Researcher: The target is the transcriptional repressor TraM from Agrobacterium fabrum: MESEDATLTKKVELRPLVGLTRGLHPADLEKLTIDAIRAHRRLVEKADELFQALPESYKSGKEVGGPQHLCYIEASIEMHAQMSAVSTLISILGYIPNATVN

The starting nanobody, numbered sequentially along its chain, is: QVQLQESGGGLVQAGGSLRLSCAASGRTFILIGYGWYRQAPGKEREFVATIFANGDTNYADSVKGRFTISRDNAKNTVYLQMNSLKPEDTAVYYCAASRDIVTVFSRRAEEYDYWGQGTQVTVSS

Structure prediction before any mutation:
């Protein structure tokens, strides 16, 4: 990779993944990345289902709290954390792998 | 389930600036990324910029340094600040959004789930 502006590769939230994956065979790194993409897709579906199950007053923000709302918030947190992992792995891999399944 | 509405287009002289807005409504939680695309007459729709839900951005080489994509989560709105406009920037600008992270990374217009109606930007010489 040519030297470029660091802003193209700044994925600081999950920098330990760079060290963790150092030296992996490209096929292994690709597998990790595909698995991460698939996991993210499942987390989006889970968070969406939990959001849609909320009463309208919670969707609009008029009410907050309680077990159902927290369950949705937890799923949303997992989904966004996984997005950062996928983003970092794609940067390390250097191309978008074929992830055709959920 | 998701509606996107662009605004802010118009006529501007070369060297000028415009800010486009894309307001998202409906089931916006599932959107993990937005893109701006443009289509000049007789040409294919081309990638301009993307922004992910986590704030990461990407730009086409032709606009890098001149255009800035940003978002305001409280308003469910994405912006495209366009500076140093050139006649070749003349096009209909479209906002797009996706619930799939691969779509946003790929930059391929045909893979996006949701599109706005477009806003015309005309840059006179």
């Amino acid at each position: 990779m040519e030297s470029e502006d660091a802003t193209l590769t700044k994925k600081v939230e999950l920098r330990p993944l760079v060290g963790l994956t150092r030296g992996l065979h490209p096929a292994d790194l690709e597998k990790l990345t595909i698995d991460a993409i698939r996991a993210h897709r499942r987390l989006v579906e889970k968070a969406d289902e939990l959001f849609q199950a909320l009463p309208e007053s919670y969707k609009s923000g008029k009410e907050v709290g309680g077990p159902q709302h927290l369950c949705y918030i937890e799923a949303s947190i997992e989904m966004h954390a996984q997005m950062s992992a996928v983003s970092t792995l794609i940067s390390i891999l250097g191309y978008i792998p074929n992830a055709t399944v959920n | 389930q998701v509606q996107l509405q662009e605004s802010g287009g118009g006529l501007v002289q070369a060297g000028g600036s415009l800010r486009l807005s894309c307001a998202a409504s409906g089931r916006t939680f599932i959107l993990i990324g937005y893109g701006w695309y443009r289509q000049a007459p007789g040409k294919e729709r081309e990638f301009v910029a993307t922004i992910f839900a986590n704030g990461d951005t990407n730009y086409a080489d032709s606009v890098k340094g001149r255009f800035t994509i940003s978002r305001d989560n409280a308003k469910n709105t994405v912006y495209l600040q366009m500076n140093s406009l050139k006649p070749e920037d003349t096009a209909v600008y479209y906002c797009a959004a996706s619930r799939d992270i691969v779509t946003v990374f790929s930059r391929r217009a045909e893979e996006y789930d949701y599109w706005g109606q477009g806003t015309q930007v005309t840059v006179s010489s």

Modeller: All structures here, and all verdicts on whether binding rises, falls or holds, are computed rather than measured.

Researcher: What does Asp100→Gln do in the binder's CDR3?

Modeller: It is predicted to impair binding. Asp100 forms a salt bridge with target Arg41, whereas the glutamine mutant cannot be placed reliably on the target. Losing the negative charge is the likely cause. The starting design remains the template, the best design so far, on which each mutant is built.

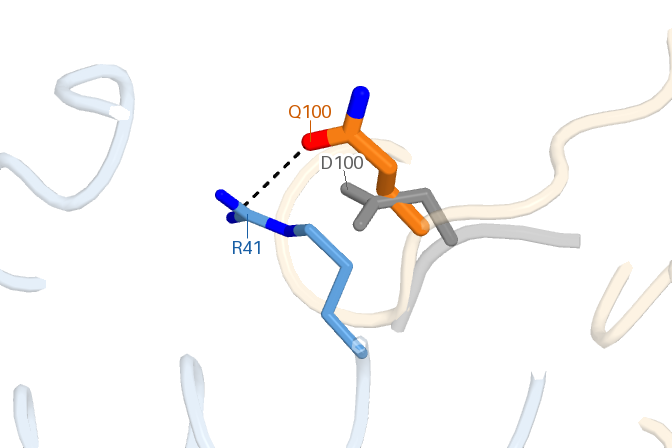
Asp100→Gln, with the old side chain in gray, the new one in orange and target Arg41 in blue. Here and below, any dashes link polar atoms that lie close in one sampled model; the description keeps to bonds found in a majority of the models.

Researcher: And Phe29→Asn, in CDR1?

Modeller: The calculation favors it, and it becomes the template. Phenylalanine lies against target Ala47, Asp48, Tyr72 and Met79. Asparagine instead hydrogen-bonds to Asp48 and rests on target Phe51. A small polar group probably suits the neighboring carboxylate better than a bulky ring does.

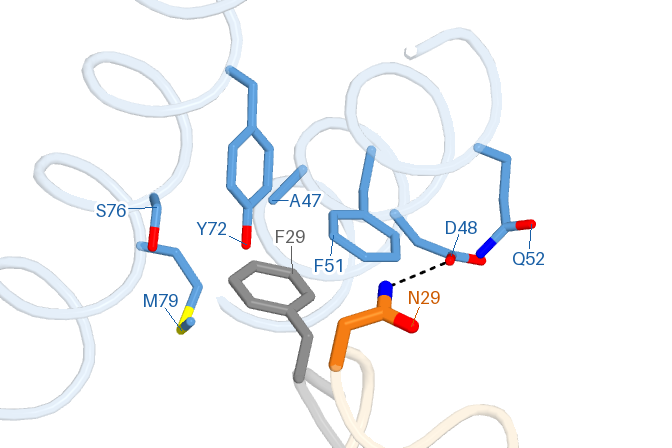
Phe29→Asn among target Ala47, Asp48, Phe51, Tyr72 and Met79.

Researcher: How does Arg107→Gly in CDR3 fare?

Modeller: Predicted binding is about the same, so the template stays. Neither residue makes lasting contact with the target, which may be why removing a whole charged side chain matters so little.

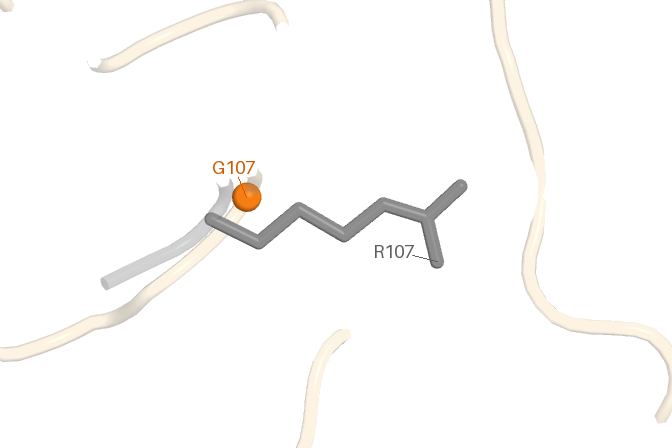
Arg107→Gly, with no target residue near enough to be drawn.

Researcher: What about Phe105→Arg in the same loop?

Modeller: The calculation shows no preference, and Phe105 is kept. The ring sits against target Ser87 and Ile90; arginine lies along Ile90 and Ile96 and hydrogen-bonds to Ser91. Its long aliphatic stem may stand in for the ring. Elsewhere, binder Arg99 gains a salt bridge to target Glu45, but binder Asp61 approaches the like charge of target Glu4.

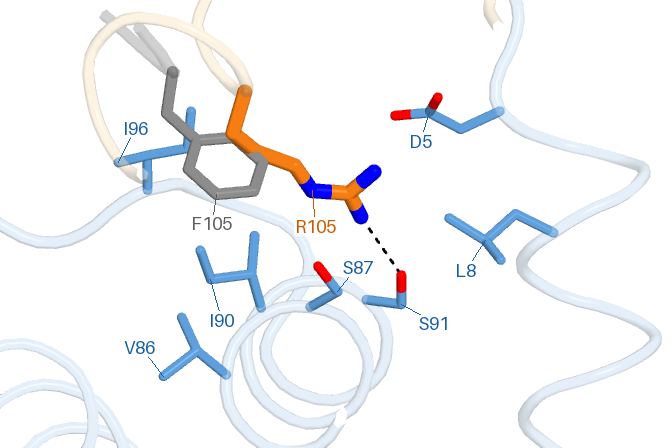
Phe105→Arg near target Ser87, Ile90, Ser91 and Ile96.

Researcher: What happens with Ile32→Ala in CDR1?

Modeller: This mutant is expected to be a weaker binder. Isoleucine fits against target His40 and Met83, which alanine hardly reaches. The binder shifts, its Asn29 loses the hydrogen bond to target Asp48, and its Phe52 and Asn54 leave Met83. Ile32 seems to help seat both loops.

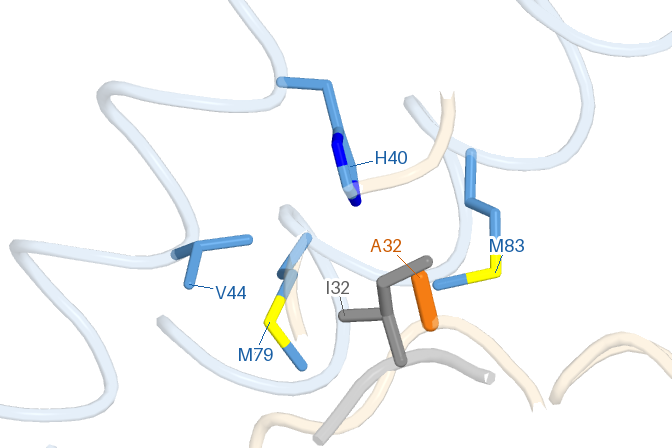
Ile32→Ala facing target His40, Val44, Met79 and Met83.

Researcher: And Ile32→Trp?

Modeller: It is disfavored by the calculation. Tryptophan gives up the His40 and Met83 contacts and finds no stable replacement. The binder moves again, bringing its Leu31 onto target Ala47, Asp48 and Met79. Together, the two mutants suggest a site sized for a medium hydrophobic side chain, and Ile32 stays.

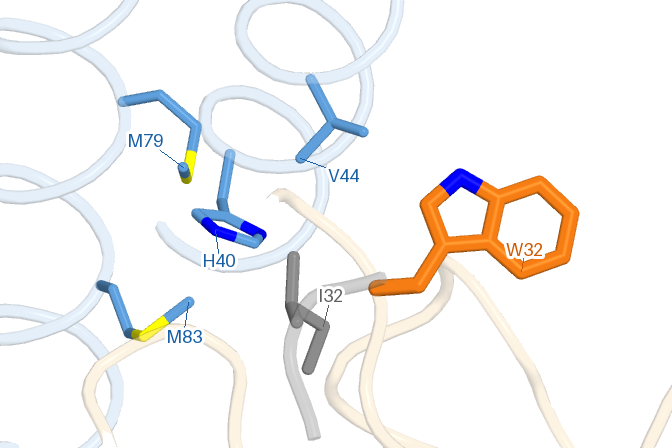
Ile32→Trp with target His40, Val44, Met79 and Met83.

Researcher: Back at position 29, what does Asn29→Ser give?

Modeller: Binding is predicted to hold steady. Serine keeps the hydrogen bond to target Asp48 and the contact with Phe51, and adds a hydrogen bond to target Gln52. Either small polar residue appears to serve, and the template retains asparagine.

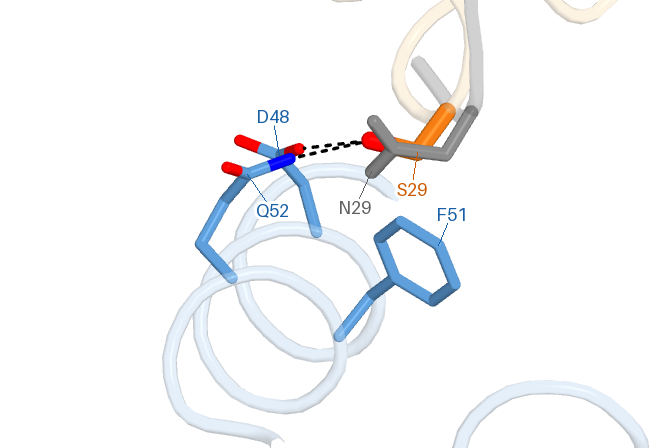
Asn29→Ser beside target Asp48, Phe51 and Gln52.

Researcher: How about Arg99→Ala in CDR3?

Modeller: It is roughly neutral in the calculation and is not carried forward. Arginine only grazes target Val44 and Glu45, and alanine still brushes Val44, so there is apparently little to lose.

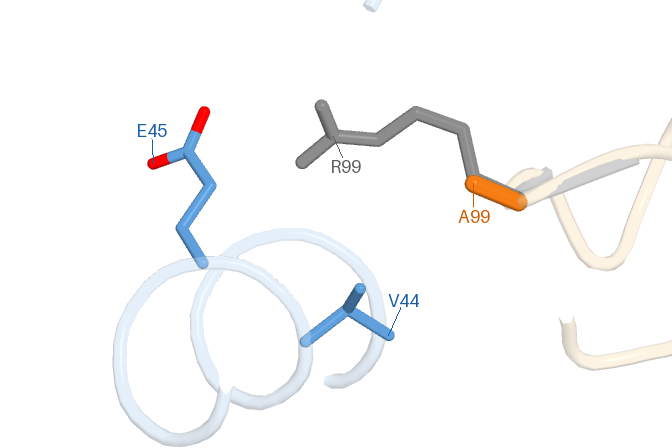
Arg99→Ala near target Val44 and Glu45.

Researcher: In CDR2, what comes of Asn54→Tyr?

Modeller: The mutation is predicted to impair binding. Tyrosine keeps asparagine's contact with target Met83 and adds packing and a hydrogen bond with His80. However, binder Asn29 loses its hydrogen bond to target Asp48, while binder Phe52 and Ile101 come off target Met83 and His40, respectively. Those losses may outweigh the local gain.

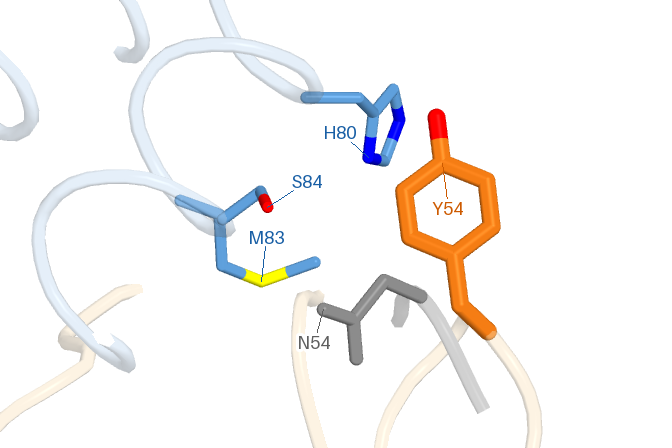
Asn54→Tyr against target His80, Met83 and Ser84.

Researcher: And Asn54→Phe?

Modeller: A weaker binder is expected here too, so Asn54 stays. Phenylalanine touches target Lys10 as well as Met83, but binder Phe52 again loses Met83. With or without a hydroxyl, a ring may be too bulky at this position.

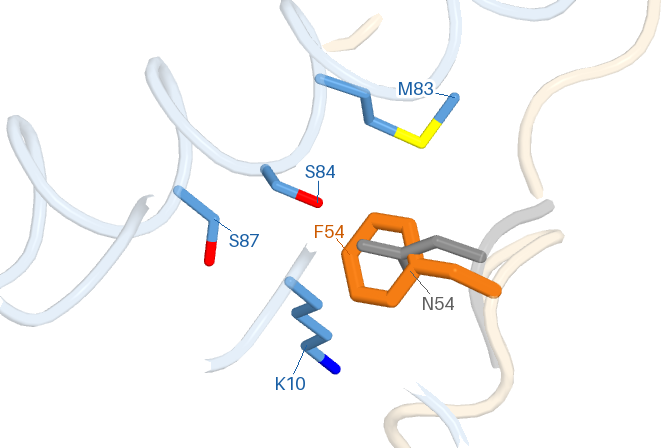
Asn54→Phe among target Lys10, Met83, Ser84 and Ser87.

Researcher: What is the effect of Ser106→Ile in CDR3?

Modeller: The calculation disfavors it, leaving the template as it is. Serine scarcely meets target Ile96, whereas isoleucine packs against it, and binder Val102 gains contact with target Ala99. These added contacts do not explain the result.

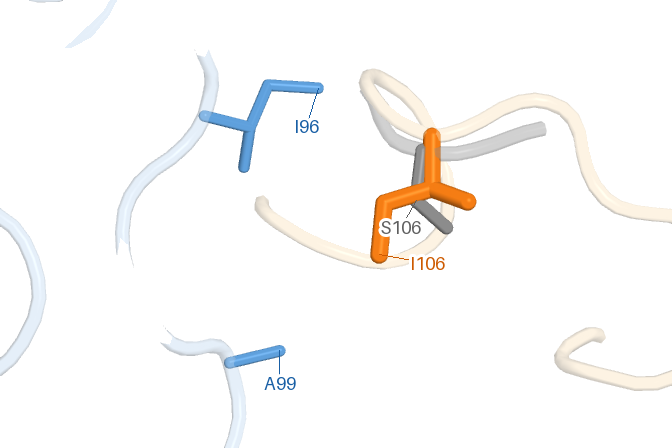
Ser106→Ile next to target Ile96 and Ala99.

Researcher: How does Arg27→Tyr in CDR1 turn out?

Modeller: It is expected to be a weaker binder, and Arg27 is retained. Arginine forms a salt bridge with target Asp48 and leans on Gln52. Tyrosine contacts target Asp48, Phe51 and Tyr72, hydrogen-bonding to the last, but the binder shifts and its Asn29 trades Asp48 and Phe51 for Tyr72. The charge pair probably helps hold this loop in place.

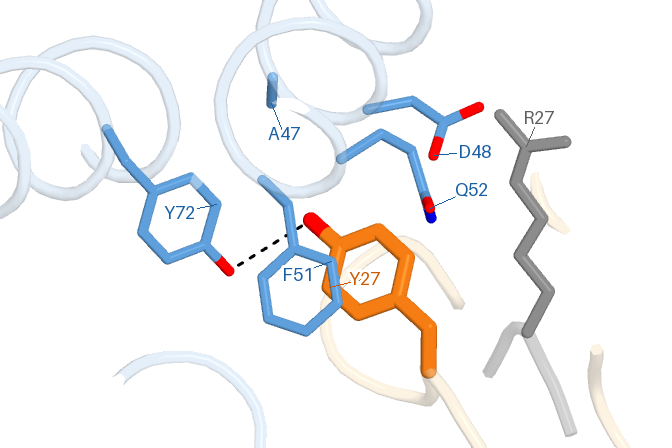
Arg27→Tyr with target Asp48, Phe51, Gln52 and Tyr72.

Researcher: What about Asn29→Tyr?

Modeller: That is predicted to impair binding, so it is dropped. Tyrosine preserves the hydrogen bond to target Asp48 and the Phe51 contact, but also presses against Asp48, as the original phenylalanine does. Both aromatics fare worse than asparagine, suggesting that small size matters beyond the hydrogen bond itself.

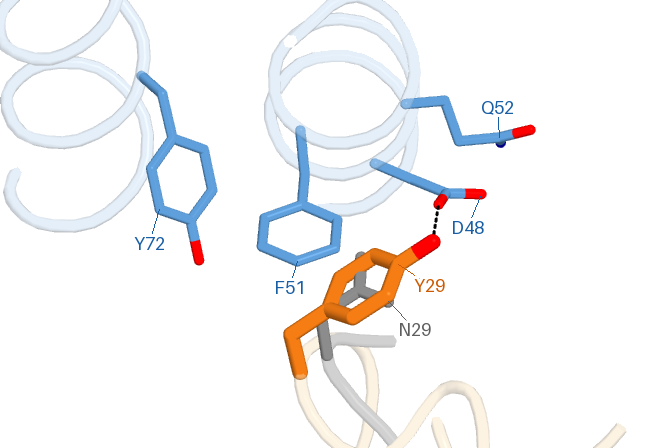
Asn29→Tyr beside target Asp48, Phe51, Gln52 and Tyr72.

Researcher: And Phe52→Tyr, in the binder's CDR2?

Modeller: It is disfavored by the calculation, and Phe52 stays. Both rings rest on target Met83. Binder Asn54 loses its contact with that methionine while binder Phe105 gains one, so the contacts give no clear reason for the hydroxyl's cost.

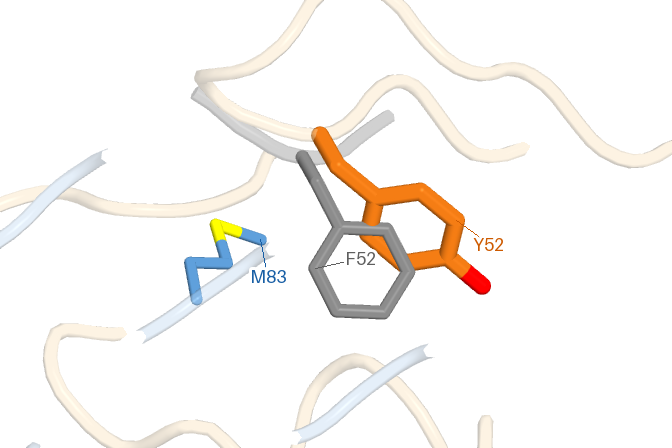
Phe52→Tyr over target Met83.

Researcher: Next door, what does Ala53→Ser do?

Modeller: It is predicted to improve binding and joins Asn29 in the template. Alanine only skims target His80 and Met83, while serine hydrogen-bonds to His80. Histidine can donate or accept such a bond, and the hydroxyl plausibly gives it a partner with little added bulk.

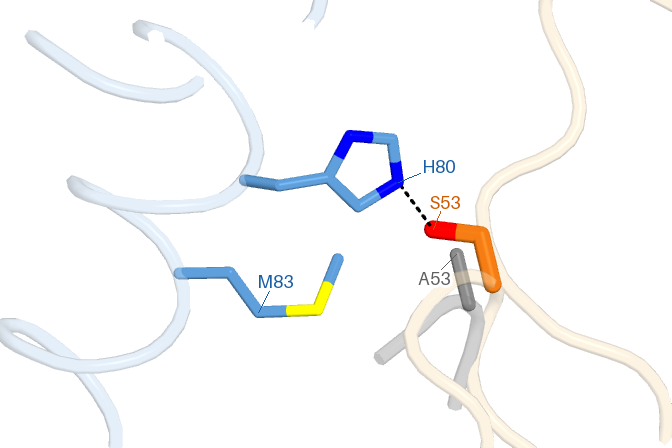
Ala53→Ser near target His80 and Met83.

Researcher: On that template, how does Phe105→Thr fare?

Modeller: Computed binding is essentially level, and the mutation is not adopted. Threonine exchanges the ring's contacts with target Ser87 and Ile90 for Ile96, while binder Asp56 gains a salt bridge to target Lys10. As with arginine, the position looks tolerant, though gains elsewhere may compensate.

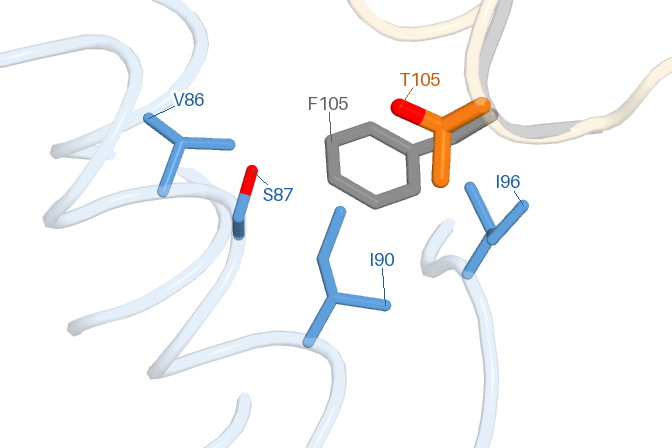
Phe105→Thr among target Val86, Ser87, Ile90 and Ile96.

Researcher: And Arg99→Ser?

Modeller: No real change in binding is predicted, so Arg99 remains. Serine loses the faint contact with target Glu45 and keeps the one with Val44. Like alanine, it suggests that this side chain contributes little.

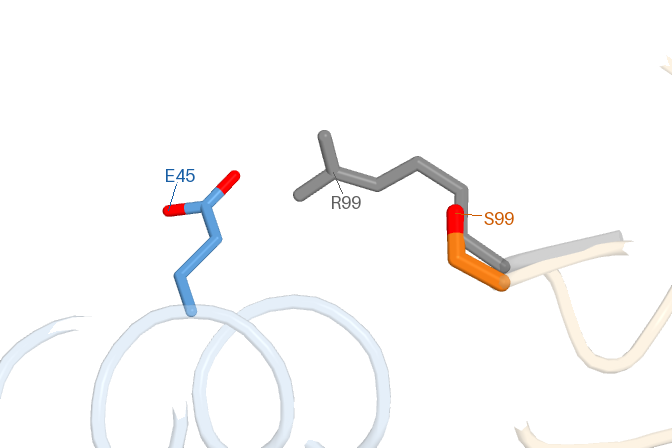
Arg99→Ser near target Glu45.

Researcher: What happens with Asn54→Gln in CDR2?

Modeller: The calculation disfavors it, and the template keeps asparagine. Glutamine retains target Met83 and hydrogen-bonds to His80, but binder Ser53 loses its own bond to that histidine, and binder Phe52 leaves Met83. All three larger residues tried here seem to unsettle their neighbors.

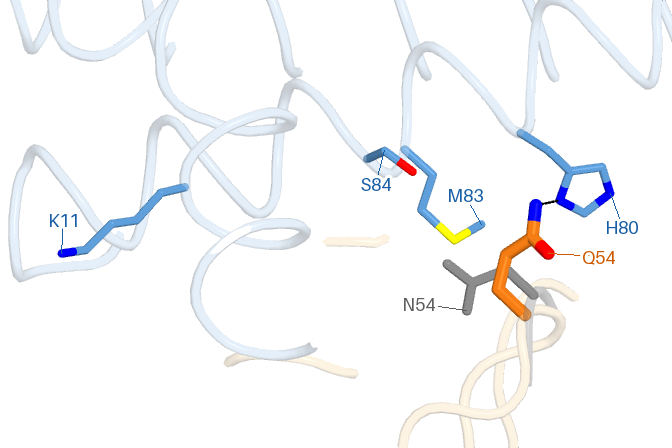
Asn54→Gln with target Lys11, His80, Met83 and Ser84.

Researcher: How about Ile30→Arg in CDR1?

Modeller: It is expected to be a slightly stronger binder and becomes the template. Arginine keeps isoleucine's packing against target Asp48 and adds a salt bridge to Glu45, so a positive charge likely suits this acidic patch. Binder Ile32 also gains target Val44. Binder Asn29 swaps hydrogen bonds to target Asp48 and Gln52 for one to Tyr72, which may limit the benefit.

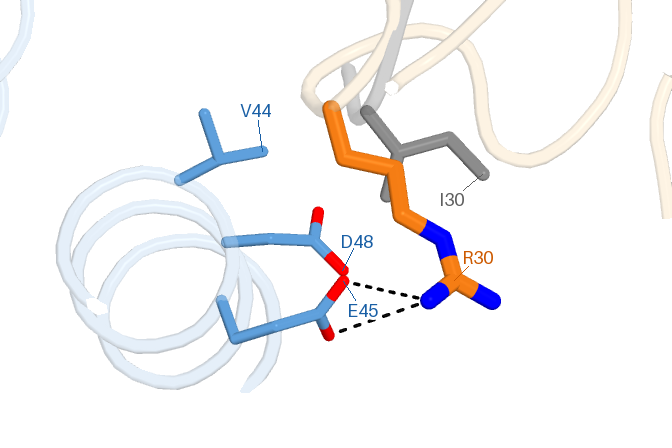
Ile30→Arg beside target Val44, Glu45 and Asp48.

Researcher: Which design is best overall?

Modeller: The one combining Phe29→Asn, Ile30→Arg and Ala53→Ser. It is expected to be a far stronger binder than the start, and its interface is modelled with confidence. Its sequence is: QVQLQESGGGLVQAGGSLRLSCAASGRTNRLIGYGWYRQAPGKEREFVATIFSNGDTNYADSVKGRFTISRDNAKNTVYLQMNSLKPEDTAVYYCAASRDIVTVFSRRAEEYDYWGQGTQVTVSS

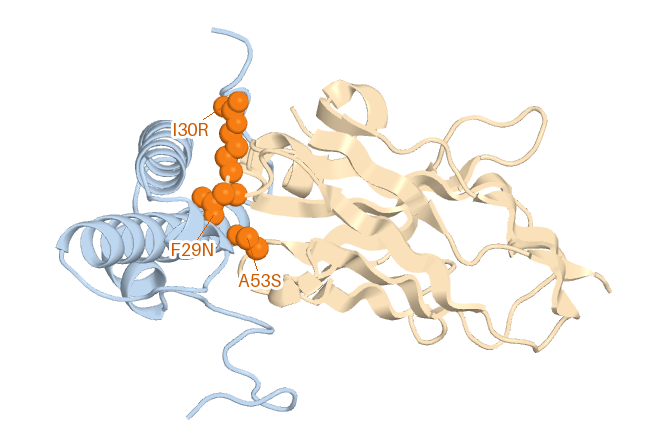
The final complex, with the target in pale blue, the binder in pale orange and the mutated side chains as orange spheres.

Researcher: So what does TraM want from a binder?

Modeller: The predictions favor complementary charges around snug hydrophobic packing on a mostly helical surface. Binder Asp100 pairs with target Arg41, and binder Arg27 and Arg30 pair with target Asp48 and Glu45. Target Met83 gathers binder Ile32, Phe52, Asn54 and Ile101, with a medium aliphatic side chain preferred at 32 and phenylalanine over tyrosine at 52. Binder Ile101 and Val102, which meets target Ile37, are untested.

Small hydrogen-bonding residues are favored at binder positions 29 and 53: asparagine or serine near target Asp48 and Tyr72, and serine facing target His80. Binder positions 99, 105 and 107 tolerate the substitutions tried.

The predictions argue against removing the charges at binder positions 27 and 100, placing aromatics at 29, greatly shrinking or enlarging 32, enlarging 54, or putting isoleucine at 106. An added contact does not by itself improve predicted binding, especially when neighboring residues lose theirs.